Minibinder design against a RelE family toxin

A phenylalanine, the first of two side by side on a helix, marks the site on this target, the RelE family toxin component of a toxin-antitoxin system. The starting 90-residue minibinder meets the site with two helices and the acidic loop between them. All structures and outcomes here come from computational prediction, and nothing has been measured in the lab.

Target sequence: MTYSNTLSRIERKQNMNYTVEFDSELLEQFPQEVHLAYKKTISKKIIEHLDHNFFRIKPVRTRSAKGIYEMKVNIDKKNYRIAFTLKKNHVFIFYISPNLQKIVFDKEVNKQIK

Starting binder sequence: SGFEIELDLERIGPKELLAFPYYRDSSGEEILRTIRARKEFNDAESQLRVFKFIMRALGLDSEEEEESEELTEMQKALYQAYKKEIEKVQ

In silico complex, binder last:
């Protein structure tokens, strides 16, 4: 896409250095040939939200753990929620689910971190 | 509202924040003081946590799902003002 109405002024205000790490088993449910493209899409969406839209990043409800967040991402015209930790500028993505109901998703995530 | 003014003017004032229902006591001034005093606003973790705290204090709790909607103009304005304030303290 050679023509874009993106907010180039806001892009110049990015002074954060993000790193994105994927749990090694995160994308096992998908064919291996799409893993790289999916990782790129997810990284791009997370960085976009961290730079431009904190409203779309929501905390996962937990009893004791802190710093666990979730967001929706669209991949191949399907919607998923992903769960990740955020430590300084490091994102670690450890869960993905097609279940878009927040309460159910949070319960699934809590099973993963126990 | 105070956040709408701050988004436009890049200056958060205690009076503007205290106009929101959840800042009827001194908590709005404390939030402003925290924003201005924090050196560690140099990473995404800190910025996100303070943003979520402020939104909850303003009654704009972002823990609820926002189905299929674009951000409201108020939400866009609040986000931009917040990021500009963070840039000033870095």
């Amino acid at each position: 896409m050679t023509y874009s109405n993106t907010l180039s002024r806001i892009e110049r205000k990015q002074n954060m250095n993000y790193t994105v790490e994927f749990d090694s088993e995160l994308l096992e449910q998908f064919p291996q040939e799409v893993h790289l493209a999916y990782k790129k899409t997810i990284s791009k969406k997370i960085i976009e939200h961290l730079d431009h839209n904190f409203f779309r990043i929501k905390p996962v409800r937990t009893r004791s753990a802190k710093g666990i967040y979730e967001m929706k991402v669209n991949i191949d015209k399907k919607n998923y929620r992903i769960a990740f930790t955020l430590k300084k500028n490091h994102v670690f993505i450890f869960y993905i689910s097609p279940n878009l109901q927040k309460i159910v998703f949070d319960k699934e995530v809590n099973k993963q971190i126990k | 509202s105070g956040f709408e003014i701050e988004l436009d003017l890049e200056r958060i004032g205690p009076k503007e924040l205290l106009a929101f229902p959840y800042y009827r006591d001194s908590s709005g001034e404390e939030i402003l003081r925290t924003i201005r005093a924090r050196k560690e606003f140099n990473d995404a973790e800190s910025q996100l946590r303070v943003f979520k705290f402020i939104m909850r204090a303003l009654g704009l709790d972002s823990e609820e799902e926002e189905e299929s909607e674009e951000l409201t103009e108020m939400q866009k304005a609040l986000y931009q003002a917040y990021k500009k304030e963070i840039e000033k303290v870095q």

Every replacement is in the binder. Each mutant is made from, and compared with, the best design so far, called the parent.

1. Asp43Glu/Leu48Phe/Glu70Asp/Tyr79Met. Loop residue Asp43 rests on target Lys88, and Leu48 in helix 1 on target Phe54, Ile57 and Tyr69. In helix 2, Glu70 grazes target Arg56, while Tyr79 lies along target His52 to Phe54 and hydrogen-bonds to the Asp51 backbone. The mutant comes out far behind in the prediction. It has no reliable pose, so crowding at 48 and the lost ring at 79 are only possible causes.

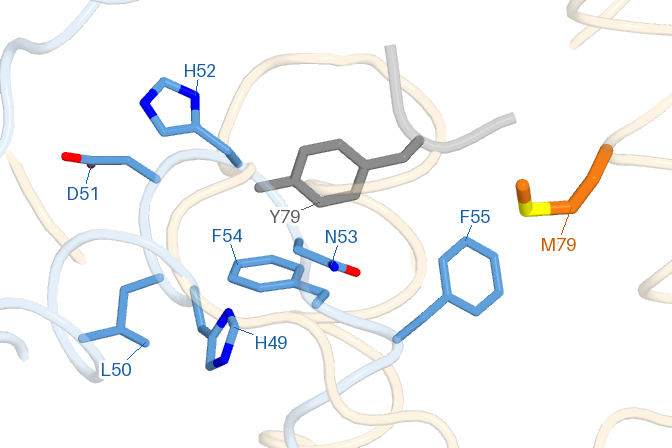
Tyr79Met, overlaid on the parent's pose near target Asp51 to Phe55, with the old side chain gray, the new one orange and target residues blue. In every panel, a dashed line is a polar contact in that particular model; the description keeps to bonds found in a majority of the models.

2. Phe51Met/Tyr79Val/Tyr82Val/Lys83Arg. The three aromatics, drawn from both helices, all touch target Phe54; Phe51 also meets target Phe55, and Lys83 skims target Leu50, Asp51 and Phe54. The predicted effect is negative. The binder cannot be placed with confidence, plausibly because three rings around target Phe54 disappear together.

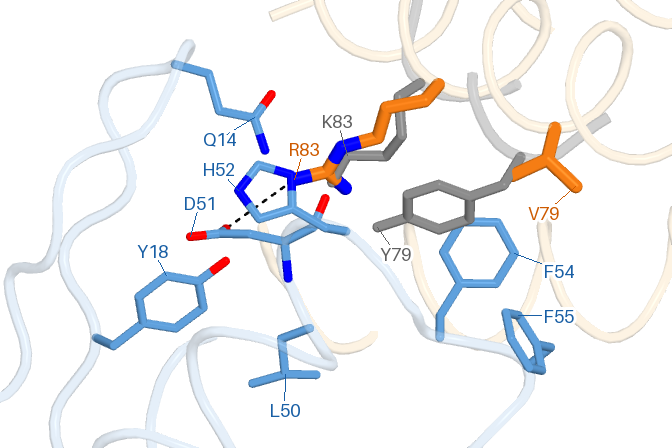
Tyr79Val and Lys83Arg beside target Leu50, Asp51, His52 and Phe54.

3. Arg11Lys/Glu65Asp/Lys83Arg/Glu87Ala. Glu65, in the acidic loop, forms salt bridges with target Lys72 and Arg81. Lys83 touches the target only lightly, and Arg11 and Glu87 have no steady partner. The modelled interaction stays about the same, and the parent is kept. Asp65 retains only the Arg81 bridge, a loss perhaps offset by a new one between binder Glu69 and target Arg56.

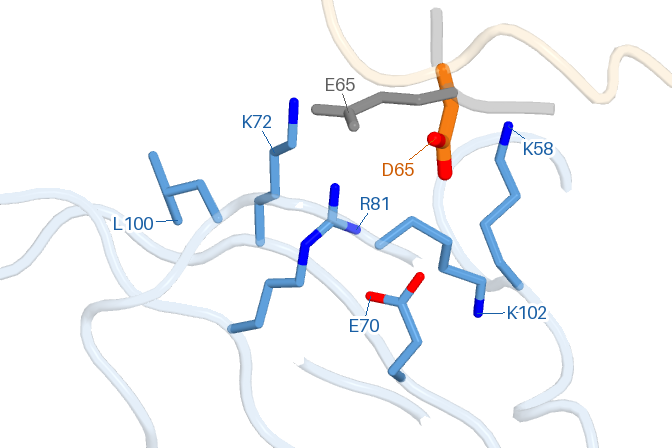
Glu65Asp with target Lys72 and Arg81.

4. Tyr79His. The tyrosine covers target His52, Asn53 and Phe54 and bonds to the Asp51 backbone. This mutant is expected to be a stronger binder and becomes the parent. The pose shifts: binder Leu32 reaches target Phe54, binder Arg36 bonds to the backbone of target Leu50 and Asp51, and some acidic loop contacts go. His79 itself has no steady contact in this model, so its role is unexplained here.

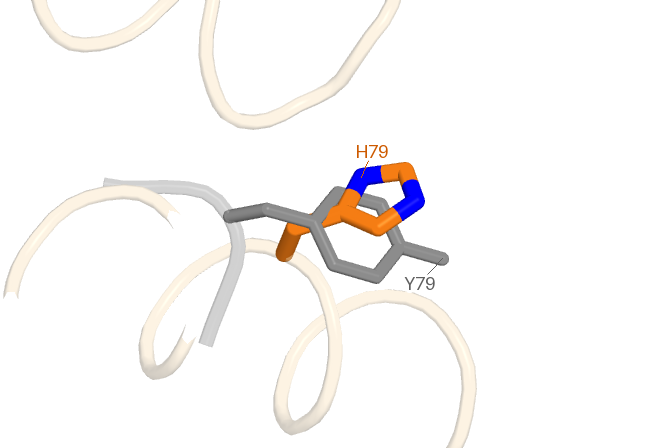
Tyr79His, with the old binder overlaid on the new pose and no target residue near enough to draw.

5. Glu65Asp/Glu73Ala/Gln80Arg/Lys83Arg. Glu65 now only brushes target Pro59 and Arg61, and the three helix 2 residues make no lasting contact. The modelled interaction gets stronger, and all four replacements are carried forward. The pose moves again, giving up the contacts of binder Leu32 and Arg36. Asp65 pairs with target Arg81, and Arg83 edges up to target Leu50 and Asp51. Both were also in mutant 3, so the gain may depend on His79 or on the other two replacements.

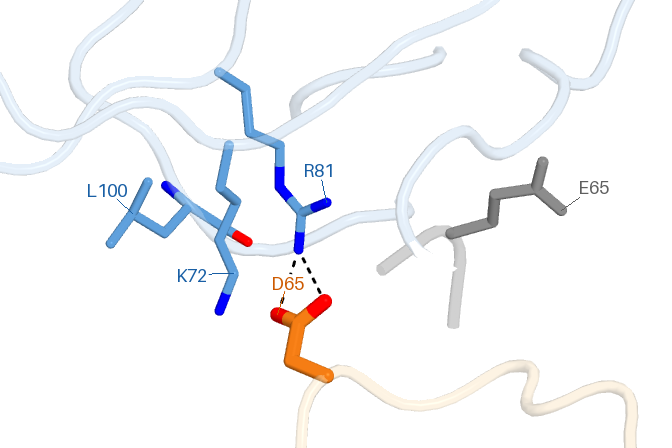
Glu65Asp near target Lys72, Arg81 and Leu100, with the old binder overlaid on the new pose.

6. Ile12Leu/Ile31Thr/Tyr82Phe. The isoleucines sit in strands off the interface, while Tyr82 in helix 2 leans on target Phe54. The predicted effect is positive, making this the parent. Phe82 keeps the same contact, which suggests that the ring suffices without a hydroxyl against this nonpolar partner. The strand replacements may also contribute.

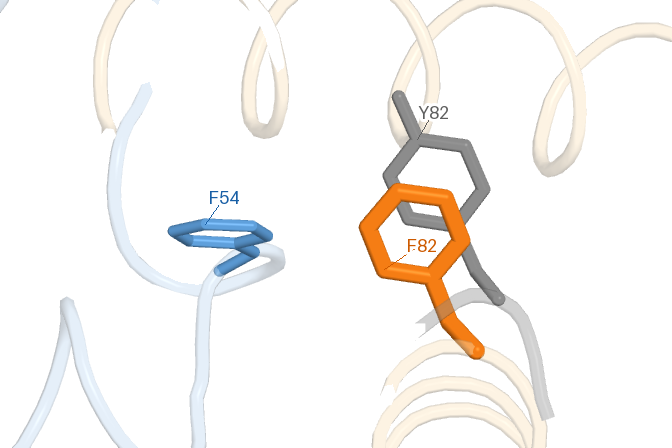
Tyr82Phe against target Phe54.

7. Phe20Lys/Asp65Glu/Ala73Glu/His79Tyr. In this parent, His79 lies on target His52 to Phe54 and hydrogen-bonds along the backbone from Asp51 to Phe54. Asp65 engages target Lys72 and Arg81, while Phe20 and Ala73 have no partner. The mutant falls behind in the prediction. Glu65 makes no steady contact, and Tyr79 keeps the packing but bonds only to target Asp51. Either loss could be responsible.

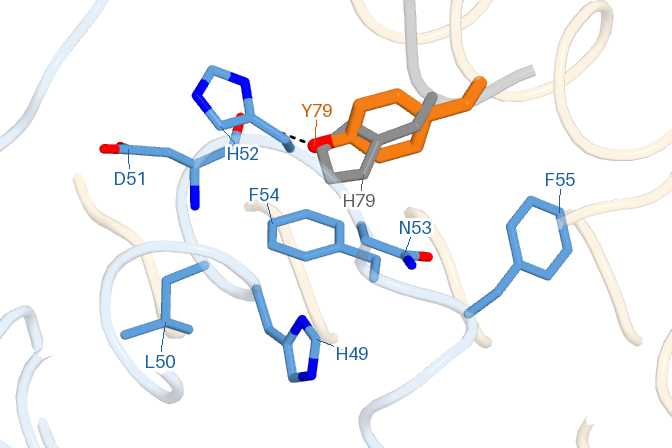
His79Tyr along target Asp51 to Phe55.

8. Asp43Trp/Phe51Leu/Asp65Tyr/His79Met. Asp43 touches target Lys88, Phe51 meets target Phe54, Asp65 pairs with target Arg81, and His79 bonds to the target backbone. A much weaker binder is expected. No dependable pose emerges, but the chemistry suggests reasons: tyrosine cannot make the salt bridge, and methionine cannot reproduce histidine's hydrogen bonds.

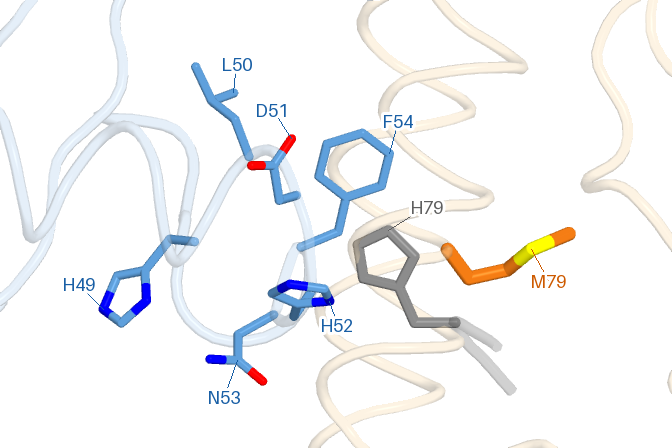
His79Met, overlaid on the parent's pose, by target His49 to Phe54.

9. Gln47Ile/Glu67Val/Phe82Met. Gln47 in helix 1 and Phe82 in helix 2 both press on target Phe54, and loop residue Glu67 bridges to target Lys58. The modelled interaction gets much weaker. With the pose uncertain, the cause can only be guessed: a poorer fit around target Phe54, the missing charge, or both.

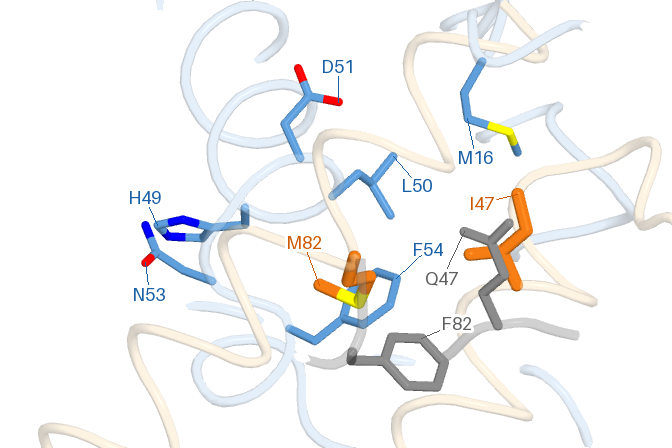
Gln47Ile and Phe82Met, overlaid on the parent's pose, near target Met16, Leu50 and Phe54.

10. Glu6Arg/Ala37Ile/Glu87Ala. Glu6 and Ala37 are strand residues without target partners, and Glu87 in helix 2 just reaches target Arg12 and Gln14. The mutant comes out ahead in the prediction and takes over as parent. None of the new side chains holds a contact, though binder Asp65 gains a salt bridge to target Lys72. Any effect is probably indirect.

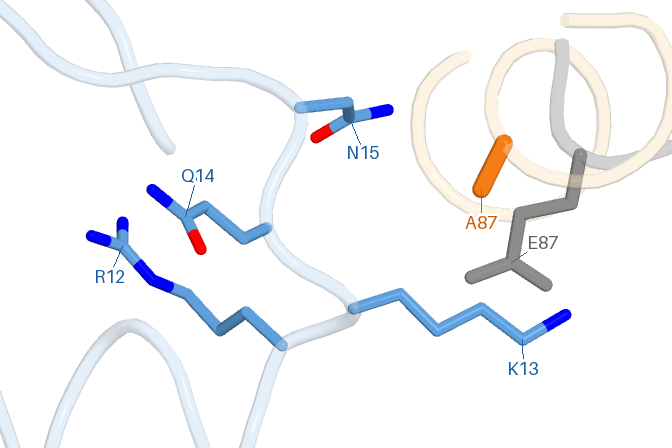
Glu87Ala near target Arg12 to Asn15.

11. Ala44Glu/Leu48Val/Arg83Leu. Ala44, at the start of helix 1, nestles against target Tyr18 and Leu86, its backbone bonding to target Lys88 and Asn89. Leu48 sits among target Phe54, Ile57 and Tyr69, and Arg83 bonds to the backbone of target Leu50 and Asp51. The predicted effect is strongly negative, and no trustworthy pose results. A charge in a snug spot, a shorter side chain at 48 and the loss of arginine's hydrogen bond donors could each do harm.

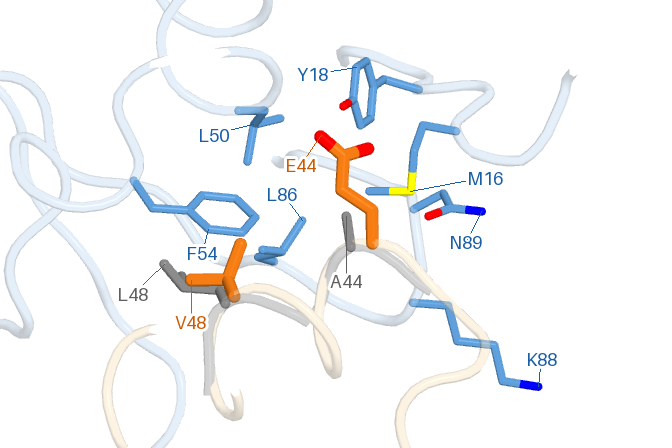
Ala44Glu and Leu48Val, overlaid on the parent's pose, with target Tyr18, Phe54, Leu86 and Lys88.

12. Ala44Leu/Glu45Leu/Gln47His/Gln90Ile. Ala44 and Glu45 hold the tip of helix 1 against target Leu86 to Asn89. Gln47 touches target Met16 and Phe54, and the terminal Gln90 grazes target Asn15. In the prediction, this mutant lands far behind. Leu44 touches more target residues than alanine did, but Leu45 drops a hydrogen bond to the target Lys88 backbone and His47 loses target Met16. Extra hydrophobic bulk here seems a poor substitute for the original fit.

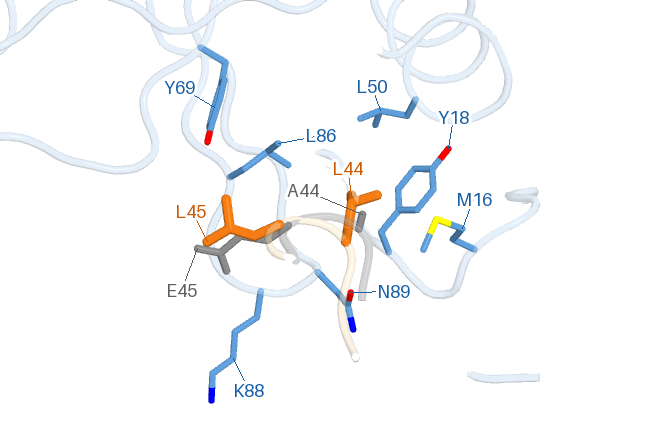
Ala44Leu and Glu45Leu among target Tyr18, Tyr69, Leu86 and Lys88.

13. Asp43Thr/Glu67Tyr/Arg83Ala/Ala87Ile. Asp43 lies on target Lys88, Glu67 pairs with target Lys58, Arg83 bonds to target Leu50 and Asp51, and Ala87 is free. The modelled interaction gets weaker. Thr43 keeps its contact and Ile87 finds target Lys13, but the salt bridge at 67 and the hydrogen bonds at 83 vanish, probably outweighing the added packing.

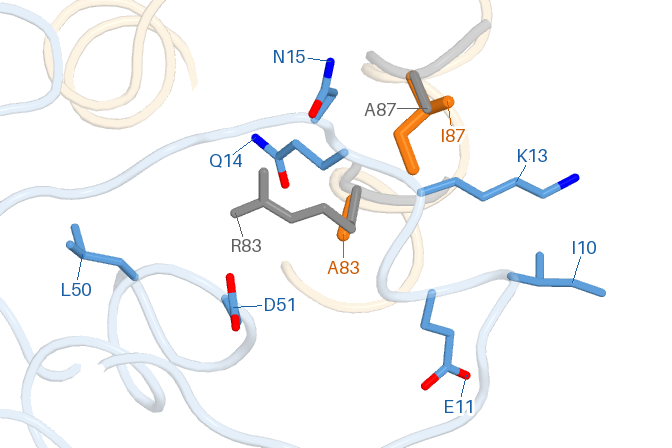
Arg83Ala and Ala87Ile with target Lys13, Leu50 and Asp51.

14. Lys52Leu/Asp65Glu/Thr72Glu/His79Tyr. Lys52 in helix 1 bonds to the backbone of target Phe54 and Ile57, and His79 to that of target His52 to Phe54. Asp65 bridges target Lys72 and Arg81, and Thr72 in helix 2 touches target Phe55. The mutant is expected to be a far weaker binder. Glu72 gains a salt bridge to target Arg56, but Glu65 makes none, Leu52 merely rests on target Tyr69, and Tyr79 bonds to target Asp51 instead. The lost polar contacts are the likely cost.

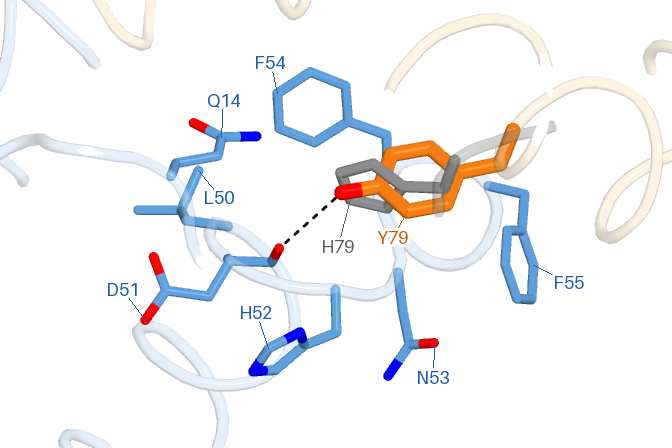
His79Tyr beside target Asp51, His52, Phe54 and Phe55.

15. Phe20Arg/Tyr23Leu/Val50Ile/Glu64Asp. Strand residues Phe20 and Tyr23 and helix 1 residue Val50 have no steady partner, while loop residue Glu64 skims target Lys58. The predicted effect is positive, and the parent takes all four. Asp64 bridges to target Arg81 and touches Lys102, and binder Arg83 now also lies on target Phe54. Another acid at this basic patch may help, though its share is not isolated.

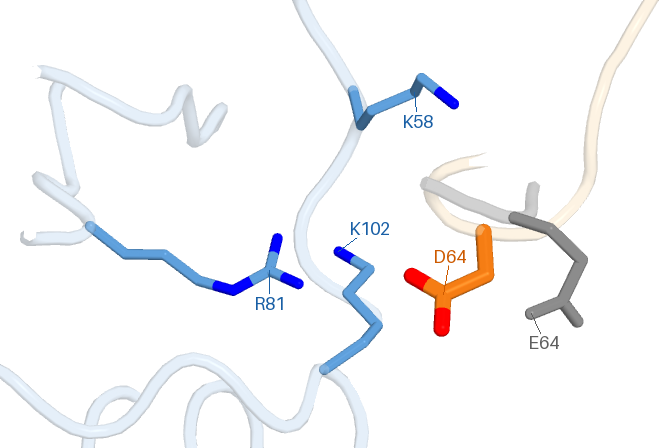
Glu64Asp with target Lys58, Arg81 and Lys102.

16. Asp64Gly. This removes the side chain that meets target Arg81 and Lys102. The mutant comes out about level in the prediction, so Asp64 stays. The Gly64 backbone bonds to target Lys58, while binder Ser62 loses its bond to that lysine. The salt bridge at 64 therefore looks dispensable, and may not explain the gain in mutant 15.

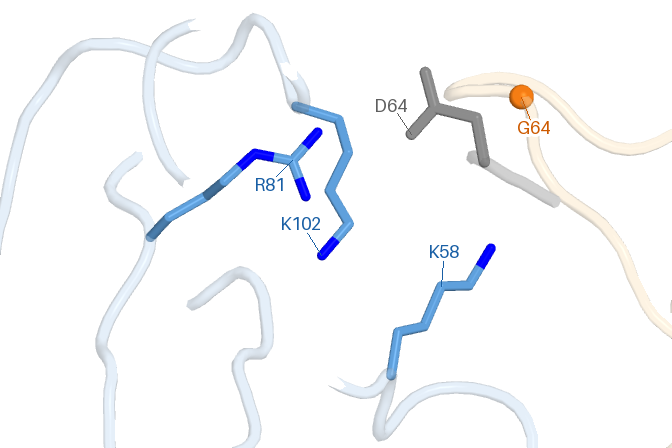
Asp64Gly with target Lys58, Arg81 and Lys102.

17. His79Tyr. The histidine both covers target His52, Asn53 and Phe54 and bonds to their backbone. The modelled interaction gets far weaker. Tyr79 bonds to target Asp51 and His52 instead, binder Arg83 loses its bonds to the target backbone, and binder Thr72 leaves target Phe55. This lone replacement agrees with mutant 4: the compact imidazole seems to fit where the longer phenol disturbs neighbouring contacts.

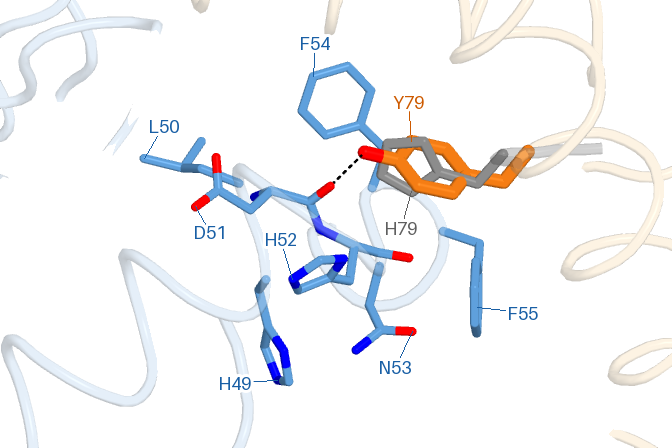
His79Tyr against target His49 to Phe55.

18. Glu40Ser/Gln47His/Arg49Val. Loop residue Glu40 has no partner. In helix 1, Gln47 rests on target Phe54, and Arg49 brushes target Lys66, Gly67 and Tyr69. A weaker binder is expected. His47 still meets target Phe54 and Val49 still grazes target Tyr69, so the contacts offer little explanation.

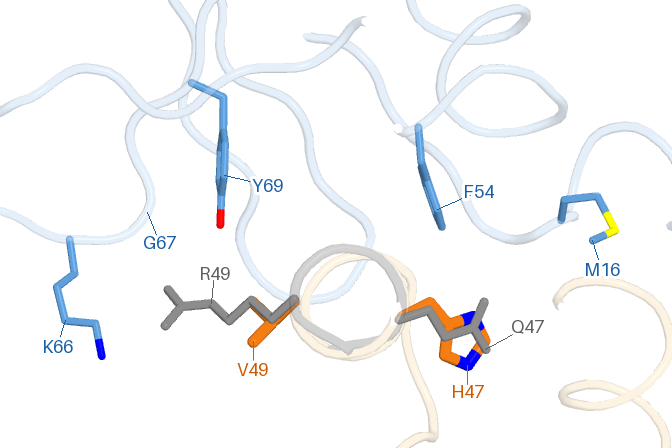
Gln47His and Arg49Val near target Phe54, Lys66 and Tyr69.

The best design overall is mutant 15, which comes out far ahead of the start in the prediction. It also carries the replacements from mutants 4, 5, 6 and 10.

Final binder sequence: SGFEIRLDLERLGPKELLARPYLRDSSGEETLRTIRIRKEFNDAESQLRIFKFIMRALGLDSEDDEESEELTAMQKALHRAFRKEIAKVQ

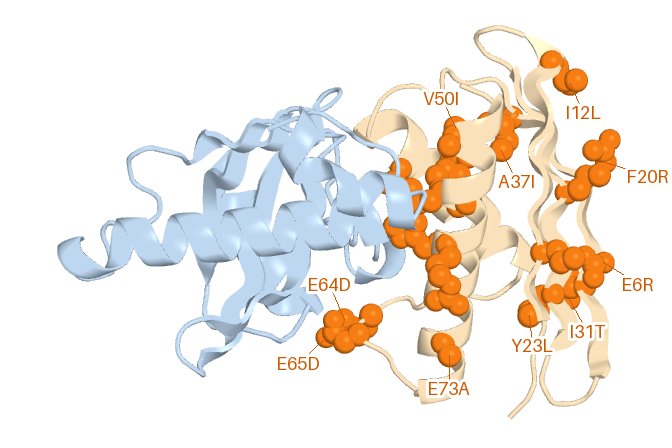
The final complex, with the target pale blue, the binder pale orange and side chains that differ from the start as orange spheres.

The predictions favor a binder that surrounds target Phe54 and Phe55 and hydrogen-bonds to the backbone nearby. Binder Gln47, Leu48, Phe51 and Phe82 enclose the first ring, while Phe51, Met55, Thr72, Gln75 and Lys76 cover the second. Binder Lys52, His79 and Arg83 supply polar side chains for the target backbone. Histidine over tyrosine at 79 is the clearest preference, since single replacements support it in both directions; the other preferences rest on grouped changes.

At the edges, the predictions favor a small Ala44 and a hydrogen-bonding Glu45 against target Leu86 to Asn89, and an aspartate at binder position 65 facing target Lys72 and Arg81. Position 64 tolerates glycine. They disfavor mutants that strip the rings from 51 or 82, resize Leu48, replace Gln47, put bulk or charge at 44, or remove the hydrogen bond donors at 52, 79 and 83.